# Nanobody mutations at the helical face of an EscE/YscE/SsaE family co-chaperone

The binder covers a mostly helical surface on its target, an EscE/YscE/SsaE family type III secretion system needle protein co-chaperone from Endozoicomonadaceae. Hydrophobic side chains share this surface with polar and charged ones. All structures and changes in binding described here come from computation, not experiment.

Target sequence: MGKINNQTSQEEIKISELEERLIHDQSSDFRDHLMSQLFDQLIKLKNLRNKGMSPEEYNRIESLILAVSAAGETVSKAWDKHHKKSLQPSI

Starting nanobody (VHH) sequence: QVQLQESGGGLVQAGGSLRLSCAASGYPVSKLIMGWYRQAPGKEREFVAAINLFGQIAYADSVKGRFTISRDNAKNTVYLQMNSLKPEDTAVYYCAAVDFYDPSTEYWGQGTQVTVSS

Modelled complex:
Amino acid sequence: MGKINNQTSQEEIKISELEERLIHDQSSDFRDHLMSQLFDQLIKLKNLRNKGMSPEEYNRIESLILAVSAAGETVSKAWDKHHKKSLQPSI
Amino acid sequence: QVQLQESGGGLVQAGGSLRLSCAASGYPVSKLIMGWYRQAPGKEREFVAAINLFGQIAYADSVKGRFTISRDNAKNTVYLQMNSLKPEDTAVYYCAAVDFYDPSTEYWGQGTQVTVSS
């Protein structure tokens, strides 16, 4: 993703800034915003598929769908890591 | 593994309303992207509405303000309330399910016919 519309259409977020925002996201509002954007992109990508496109175009769209899913998994896991207790009981 | 069964289709006059149901079994709808698609004869299937596991909703522009998707996790069922129906809404309506984290696997119902007469 080259841009994030939750700030302004022309701003870019550094990866370290994104992780920092997720660390401080106690209410999960930032995580939910990111997941909403990824959900919208997933739906748009799935809706672009049709029988008339070349196999190369179809495969590129499928690759993007998988990338969006992987990004969502990464966001969700990063949020969980900092906001759900680590499963490292001393006992 | 996920099985979907649509119901609630039928014949209705323009301006009328229908409520479609999609009963799921085999997996909780609360953990899936649940959606409605429709296909008119001779046309490609088109997106209508979807709700994801976080409760976020998307609609096709052609149905915004007229259709409402909702979910009942206790009944493992998703609904499509269709108001102000138009003849161009005539189609077979399909329920679909996708795991956001395994999006290549899609589950589909068998469809329910909606016919809107003028």
């Amino acid at each position: 993703m080259g841009k994030i519309n939750n700030q302004t259409s022309q701003e870019e977020i550094k990866i370290s800034e994104l992780e920092e925002r997720l660390i401080h996201d106690q209410s999960s509002d930032f995580r939910d915003h990111l997941m909403s954007q990824l959900f919208d992109q997933l739906i748009k990508l799935k809706n672009l598929r049709n029988k008339g496109m070349s196999p190369e175009e179809y495969n590129r769209i499928e690759s993007l769908i998988l990338a969006v899913s992987a990004a969502g998994e990464t966001v969700s896991k990063a949020w969980d890591k900092h906001h759900k207790k680590s499963l490292q009981p001393s006992i | 593994q996920v099985q979907l069964q649509e119901s609630g289709g039928g014949l209705v006059q323009a301006g009328g309303s229908l409520r479609l149901s999609c009963a799921a079994s085999g997996y909780p709808v609360s953990k899936l992207i649940m959606g409605w698609y429709r296909q008119a004869p001779g046309k490609e299937r088109e997106f209508v509405a979807a709700i994801n596991l976080f409760g976020q909703i998307a609609y096709a522009d052609s149905v915004k303000g007229r259709f409402t998707i909702s979910r009942d996790n206790a009944k493992n069922t998703v609904y499509l309330q269709m108001n102000s129906l138009k003849p161009e809404d005539t189609a077979v309506y399909y329920c679909a399910a996708v795991d956001f984290y395994d999006p290549s696997t899609e589950y589909w119902g068998q469809g329910t016919q909606v016919t809107v007469s003028s």

Residues are numbered sequentially along each chain, not by an antibody scheme. Every mutation is in the binder, and each design is made from and compared with the parent sequence, meaning the best one so far.

Design 1. The mutation is F to W at position 100 in CDR3, where F100 lies against target M35, L38, L42, S69 and G72, its backbone hydrogen-bonded to S69. The change is predicted to improve binding and is carried forward. W100 keeps these contacts, reaches target F39 and adds a hydrogen bond to the S69 backbone. The indole probably fills this largely hydrophobic site better while supplying a donor that phenylalanine lacks.

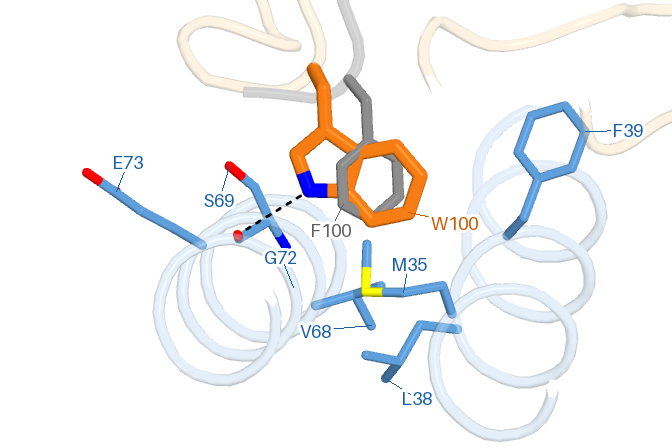
F to W at position 100, with the old side chain gray, the new one orange and target residues, including M35, F39 and S69, blue. Only one of the repeated predictions is pictured each time, with dashes for its possible hydrogen bonds; a bond that most other predictions lack is treated as absent in the text.

Design 2. CDR2 receives F to Y at position 54, I to T at position 57 and A to V at position 58, and CDR3 receives S to T at position 104. Beforehand, F54 contacts target M35, I57 and A58 graze target F39 (A58 also D40), and S104 hydrogen-bonds to target E62. Computed binding goes up, and this becomes the parent sequence. V58 now rests against target F39, D40 and I43, while T104 trades the hydrogen bond for packing against target E62 and L66. Y54 and T57 keep the earlier contacts. Closer packing by the two small branched residues may explain the gain, though no mutation is isolated.

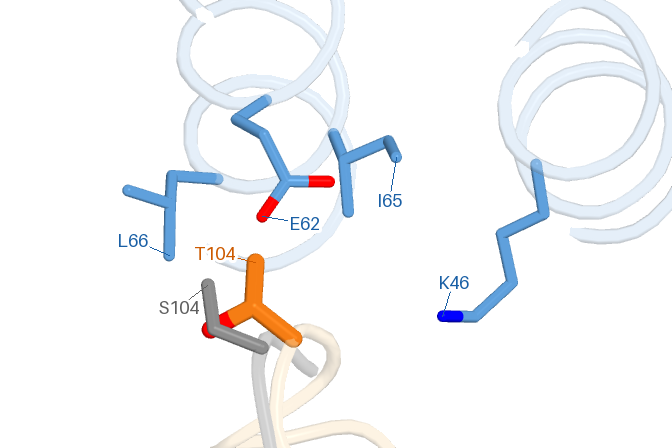
S to T at position 104, near target E62, I65 and L66.

Design 3. The mutations are V to F at position 58, V to D at position 98, W to F at position 100 and T to S at position 104. Binder V98 touches target K46, and the others make the contacts just described. The set is computed to be strongly unfavorable. D98 forms a salt bridge with K46, but binder P103 loses its backbone hydrogen bond to that lysine. F100 lacks the indole hydrogen bond, and S104 has no lasting contact. The new charge pair apparently cannot offset the losses.

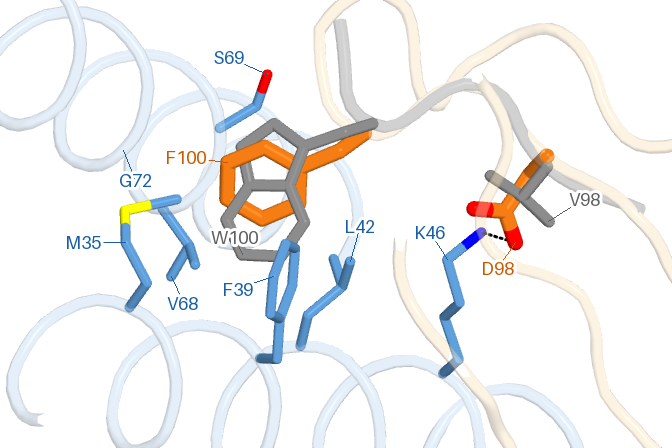
W to F at position 100 and V to D at position 98, with target F39, K46 and S69.

Design 4. This design combines I to T at position 33 in CDR1, Q to M at position 56, Y to L at position 101 and E to M at position 106. I33 contacts target F39, Q56 hydrogen-bonds to the backbone of target D32 and S36, Y101 leans on target E73, and E106 forms salt bridges with target K46 and R49. Computed binding goes down sharply. No reliable bound arrangement emerges, plausibly because methionine cannot reproduce the polar interactions of Q56 or E106.

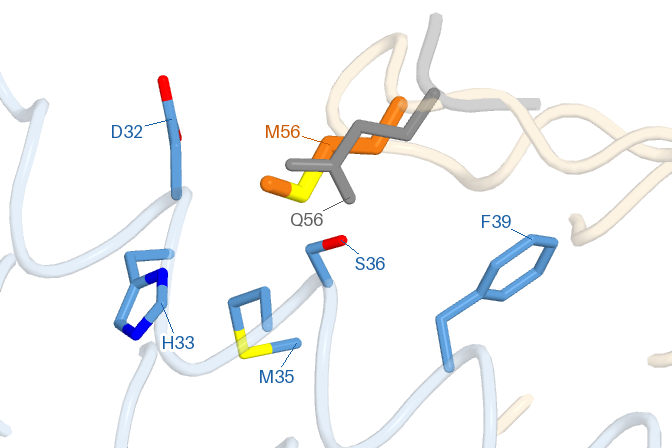
Q to M at position 56, beside target D32, M35 and S36.

Design 5. The changes are A to P at position 50, Y to K at position 54, Y to L at position 101 and E to D at position 106. The old residues meet target F39, M35, E73 and the K46/R49 pair, respectively. Together the changes are predicted to be very damaging, and the binder's placement is uncertain. Proline may distort the start of CDR2, and aspartate may be too short to preserve the salt bridges.

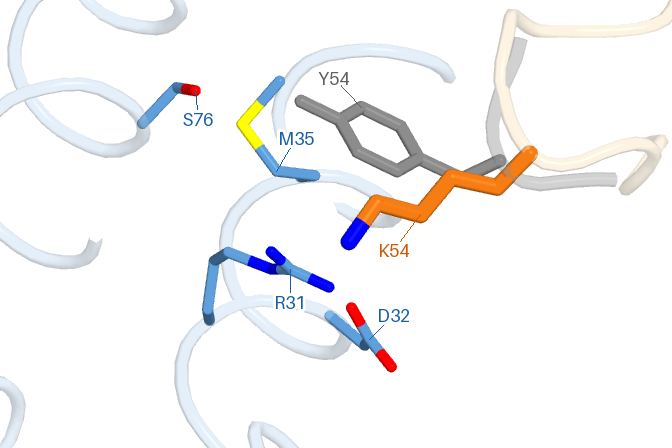
Y to K at position 54, overlaid on the parent pose near target R31, D32 and M35.

Design 6. Y to E at position 54 accompanies W to Y at position 100, T to H at position 104 and E to W at position 106. Both outgoing aromatics touch target M35, T104 touches target E62 and L66, and E106 pairs with target K46 and R49. The combination is predicted to impair binding severely. Its contacts cannot be assigned, but losing both the indole and the salt bridges is a likely cost.

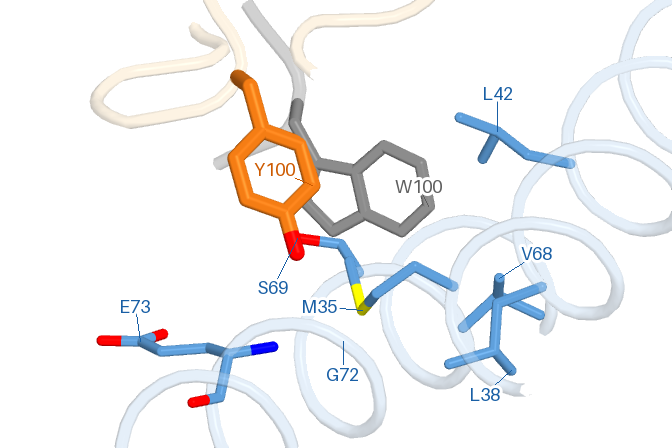
W to Y at position 100, overlaid on the parent pose among target M35, L38, L42 and S69.

Design 7. The mutations are I to F at position 51, Q to E at position 56, P to V at position 103 and T to A at position 104. I51 skims target F39, Q56 bonds to the target backbone, P103 sits against target I65, L66 and S69, and T104 meets target E62 and L66. The result is computed to be highly unfavorable, with no dependable complex. Glutamate lacks glutamine's amide donor, and removing proline may loosen CDR3.

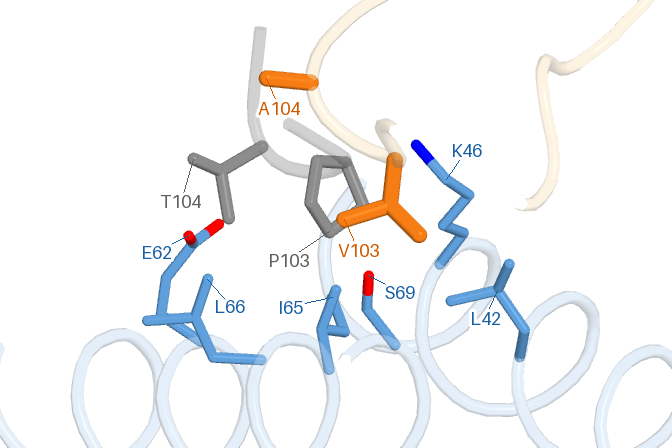
P to V at position 103 and T to A at position 104, with target E62, I65 and L66.

Design 8. Here N to R at position 52 joins Y to F at position 54, T to R at position 57 and T to Q at position 104. N52 contacts target F39, which T57 only brushes, while Y54 meets target M35 and T104 meets target E62 and L66. Computed binding falls steeply, leaving the geometry unresolved. Two bulky, charged arginines may fit poorly around the F39 ring.

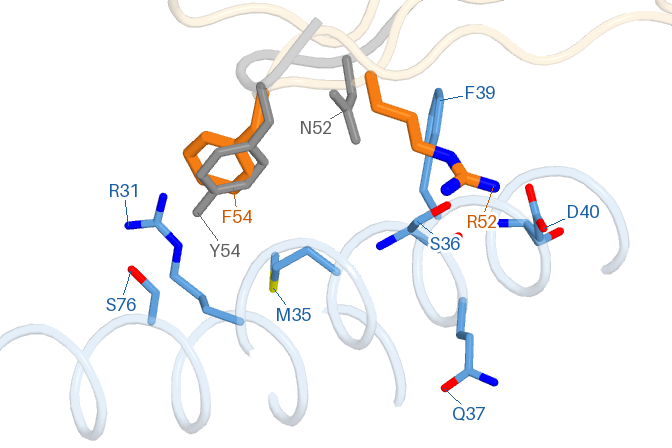
Y to F at position 54 and N to R at position 52, overlaid on the parent pose near target M35 and F39.

Design 9. The mutation is L to N at position 53, a CDR2 site with no persistent target contact. It is predicted to be tolerated, with essentially unchanged binding, and is not carried forward. N53 also stays clear of the target, which probably explains why its polarity matters little.

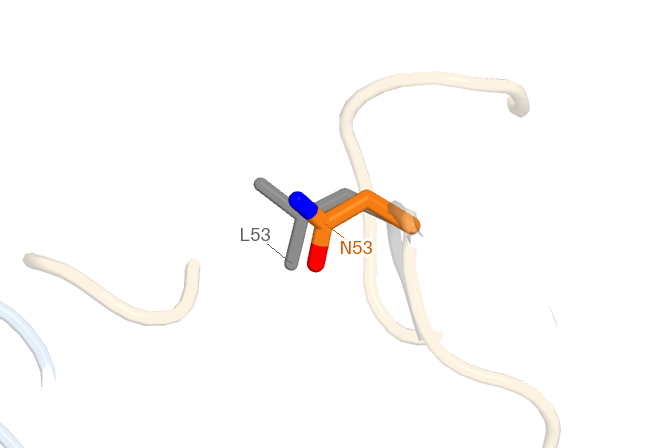
L to N at position 53, with no target residue near enough to draw.

Design 10. This design carries Q to L at position 56, V to I at position 58, Y to R at position 101 and P to F at position 103. The old CDR2 pair contacts the target helix between D32 and I43, and the CDR3 pair contacts target K46, I65, L66, S69 and E73. The set is predicted to be severely damaging and yields no trustworthy pose. Leucine cannot make glutamine's side-chain hydrogen bonds, and phenylalanine may crowd the proline site.

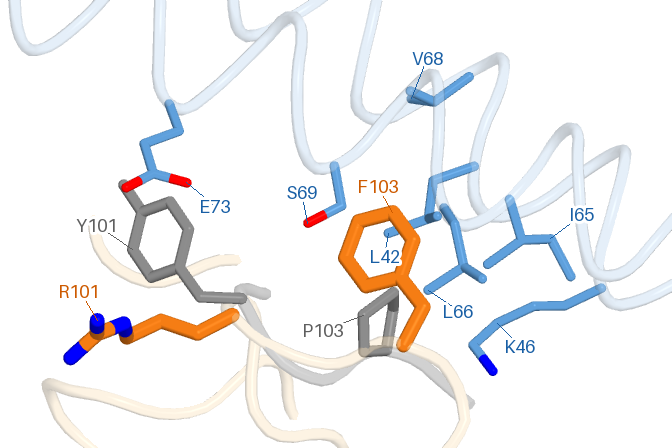
P to F at position 103 and Y to R at position 101, overlaid on the parent pose near target I65, L66 and E73.

Design 11. Q to I at position 56 replaces the amide that hydrogen-bonds to the backbone of target D32 and S36. This is predicted to impair binding. I56 lies against target D32, M35, S36 and F39, but the hydrogen bonds disappear and binder V58 loses its packing with target D40 and I43. Added nonpolar contact seems a poor substitute for polar anchoring here.

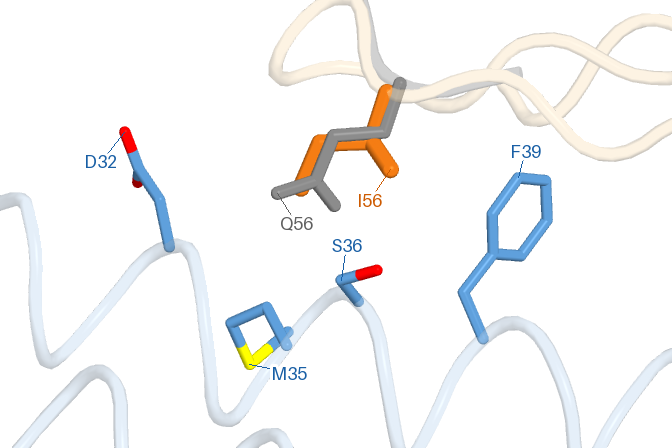
Q to I at position 56, with target D32, M35, S36 and F39.

Design 12. E to Y at position 106 replaces the CDR3 partner of target K46 and R49. Computed binding goes down greatly, and the binder can no longer be placed with confidence. Neutral tyrosine cannot form salt bridges, so this single mutation suggests that the charge pairing is a major anchor.

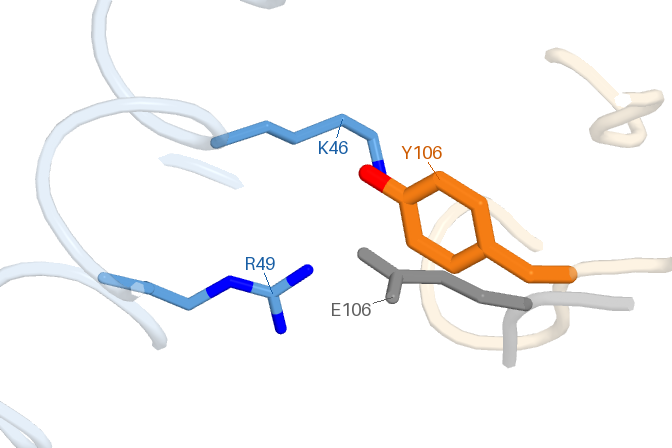
E to Y at position 106, beside target K46 and R49.

Design 13. The changes are A to M at position 50, I to T at position 51, Y to W at position 101 and E to R at position 106. A50 and, marginally, I51 touch target F39, Y101 meets target E73, and E106 pairs with target K46 and R49. The design is computed to be strongly unfavorable. New contacts are uncertain, but R106 would probably repel the basic pair, and M50 may crowd F39.

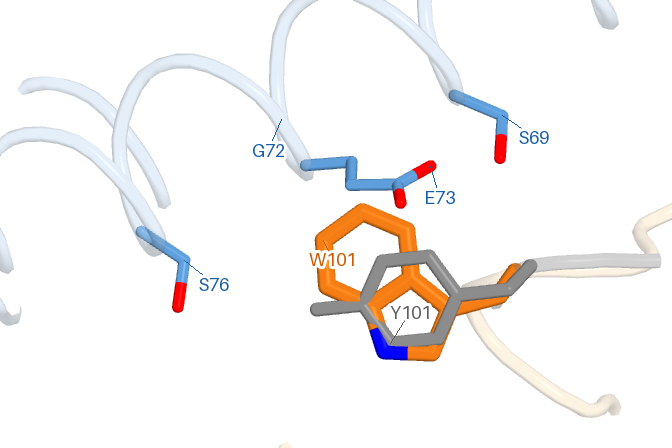
Y to W at position 101, near target S69, E73 and S76.

Design 14. Y to F at position 54, V to A at position 58 and T to S at position 104 restore starting residues, alongside V to T at position 98. The outgoing residues contact target M35, F39/D40/I43, E62/L66 and K46, respectively. Computed binding goes down. F54 still meets M35 and S104 hydrogen-bonds to E62, but A58 retains only F39 and T98 scarcely reaches K46. Thinner packing is the likely cause.

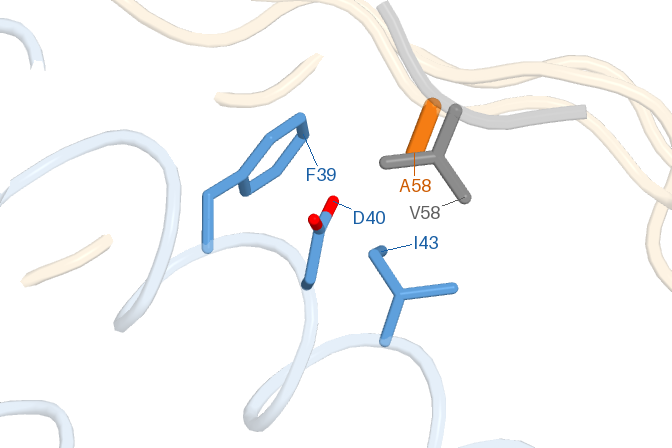
V to A at position 58, with target F39, D40 and I43.

Design 15. V to I at position 58 enlarges the side chain facing target F39, D40 and I43. Computed binding stays about level, and the parent sequence is retained. I58 touches the same residues, suggesting that the extra carbon fits but adds little.

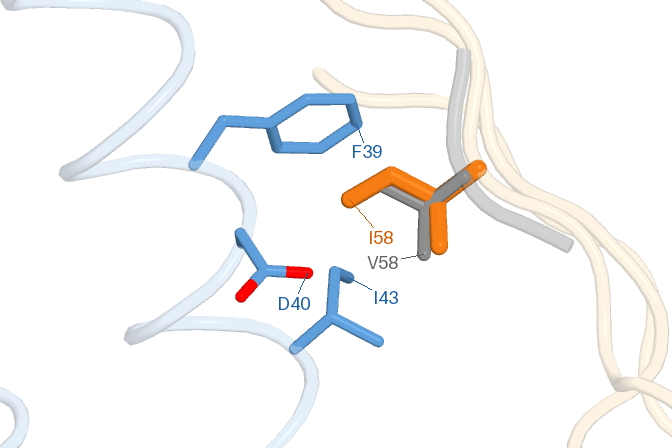
V to I at position 58, with target F39, D40 and I43.

Design 16. The mutations are I to Y at position 51, V to K at position 58, W to Q at position 100 and T to F at position 104. I51 grazes target F39, V58 and W100 cover F39 and its neighbors, and T104 meets target E62 and L66. The set is predicted to impair binding greatly. Y51 remains peripheral and F104 adds target I65, but K58 keeps only F39, and Q100 only the backbone hydrogen bond to target S69. Lost hydrophobic packing probably dominates.

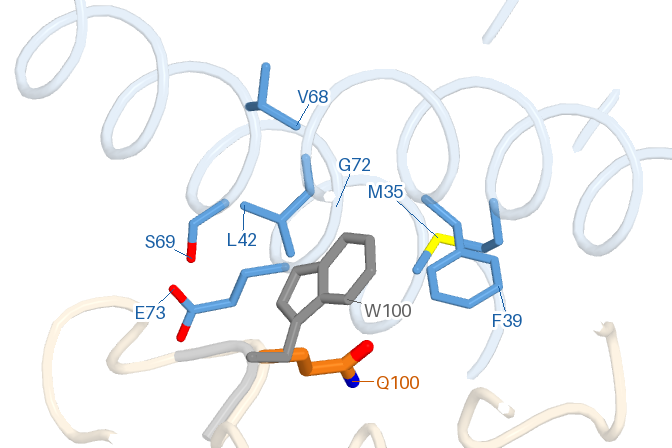
W to Q at position 100, among target M35, F39, L42 and S69.

The best overall is design 2, carrying Y54, T57, V58, W100 and T104. It is predicted to bind far better than the start, with moderate confidence in the modelled interface.

Final sequence: QVQLQESGGGLVQAGGSLRLSCAASGYPVSKLIMGWYRQAPGKEREFVAAINLYGQTVYADSVKGRFTISRDNAKNTVYLQMNSLKPEDTAVYYCAAVDWYDPTTEYWGQGTQVTVSS

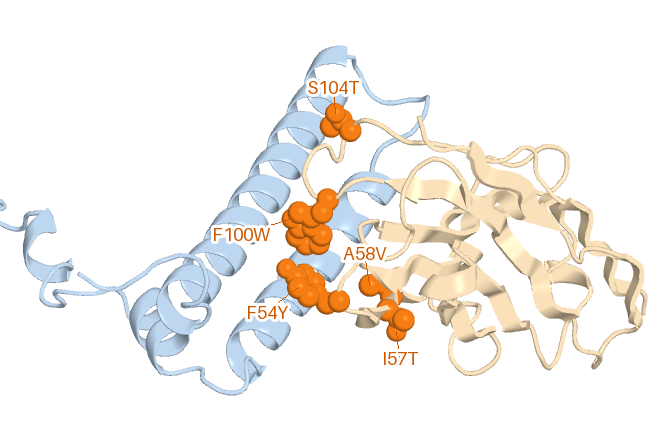
The final complex, with the target pale blue, the binder pale orange and side chains that differ from the start as orange spheres.

Against this target, the predictions favor hydrophobic packing held by polar anchors. They prefer tryptophan at binder position 100, against target M35, L38, F39 and L42, and glutamate at position 106, opposite target K46 and R49. Position 56 is best served by glutamine bonding to the target backbone, and position 58 by valine or isoleucine. Binder I33, A50 and N52 around target F39, an aromatic at position 54, and V98, Y101, P103 and T104 also belong to the favored interface, although they are varied only in combinations. The predictions argue against removing the charge at position 106 or making position 56 nonpolar and, less directly, against shrinking the side chains at positions 58 and 100 or placing bulky charged residues around target F39.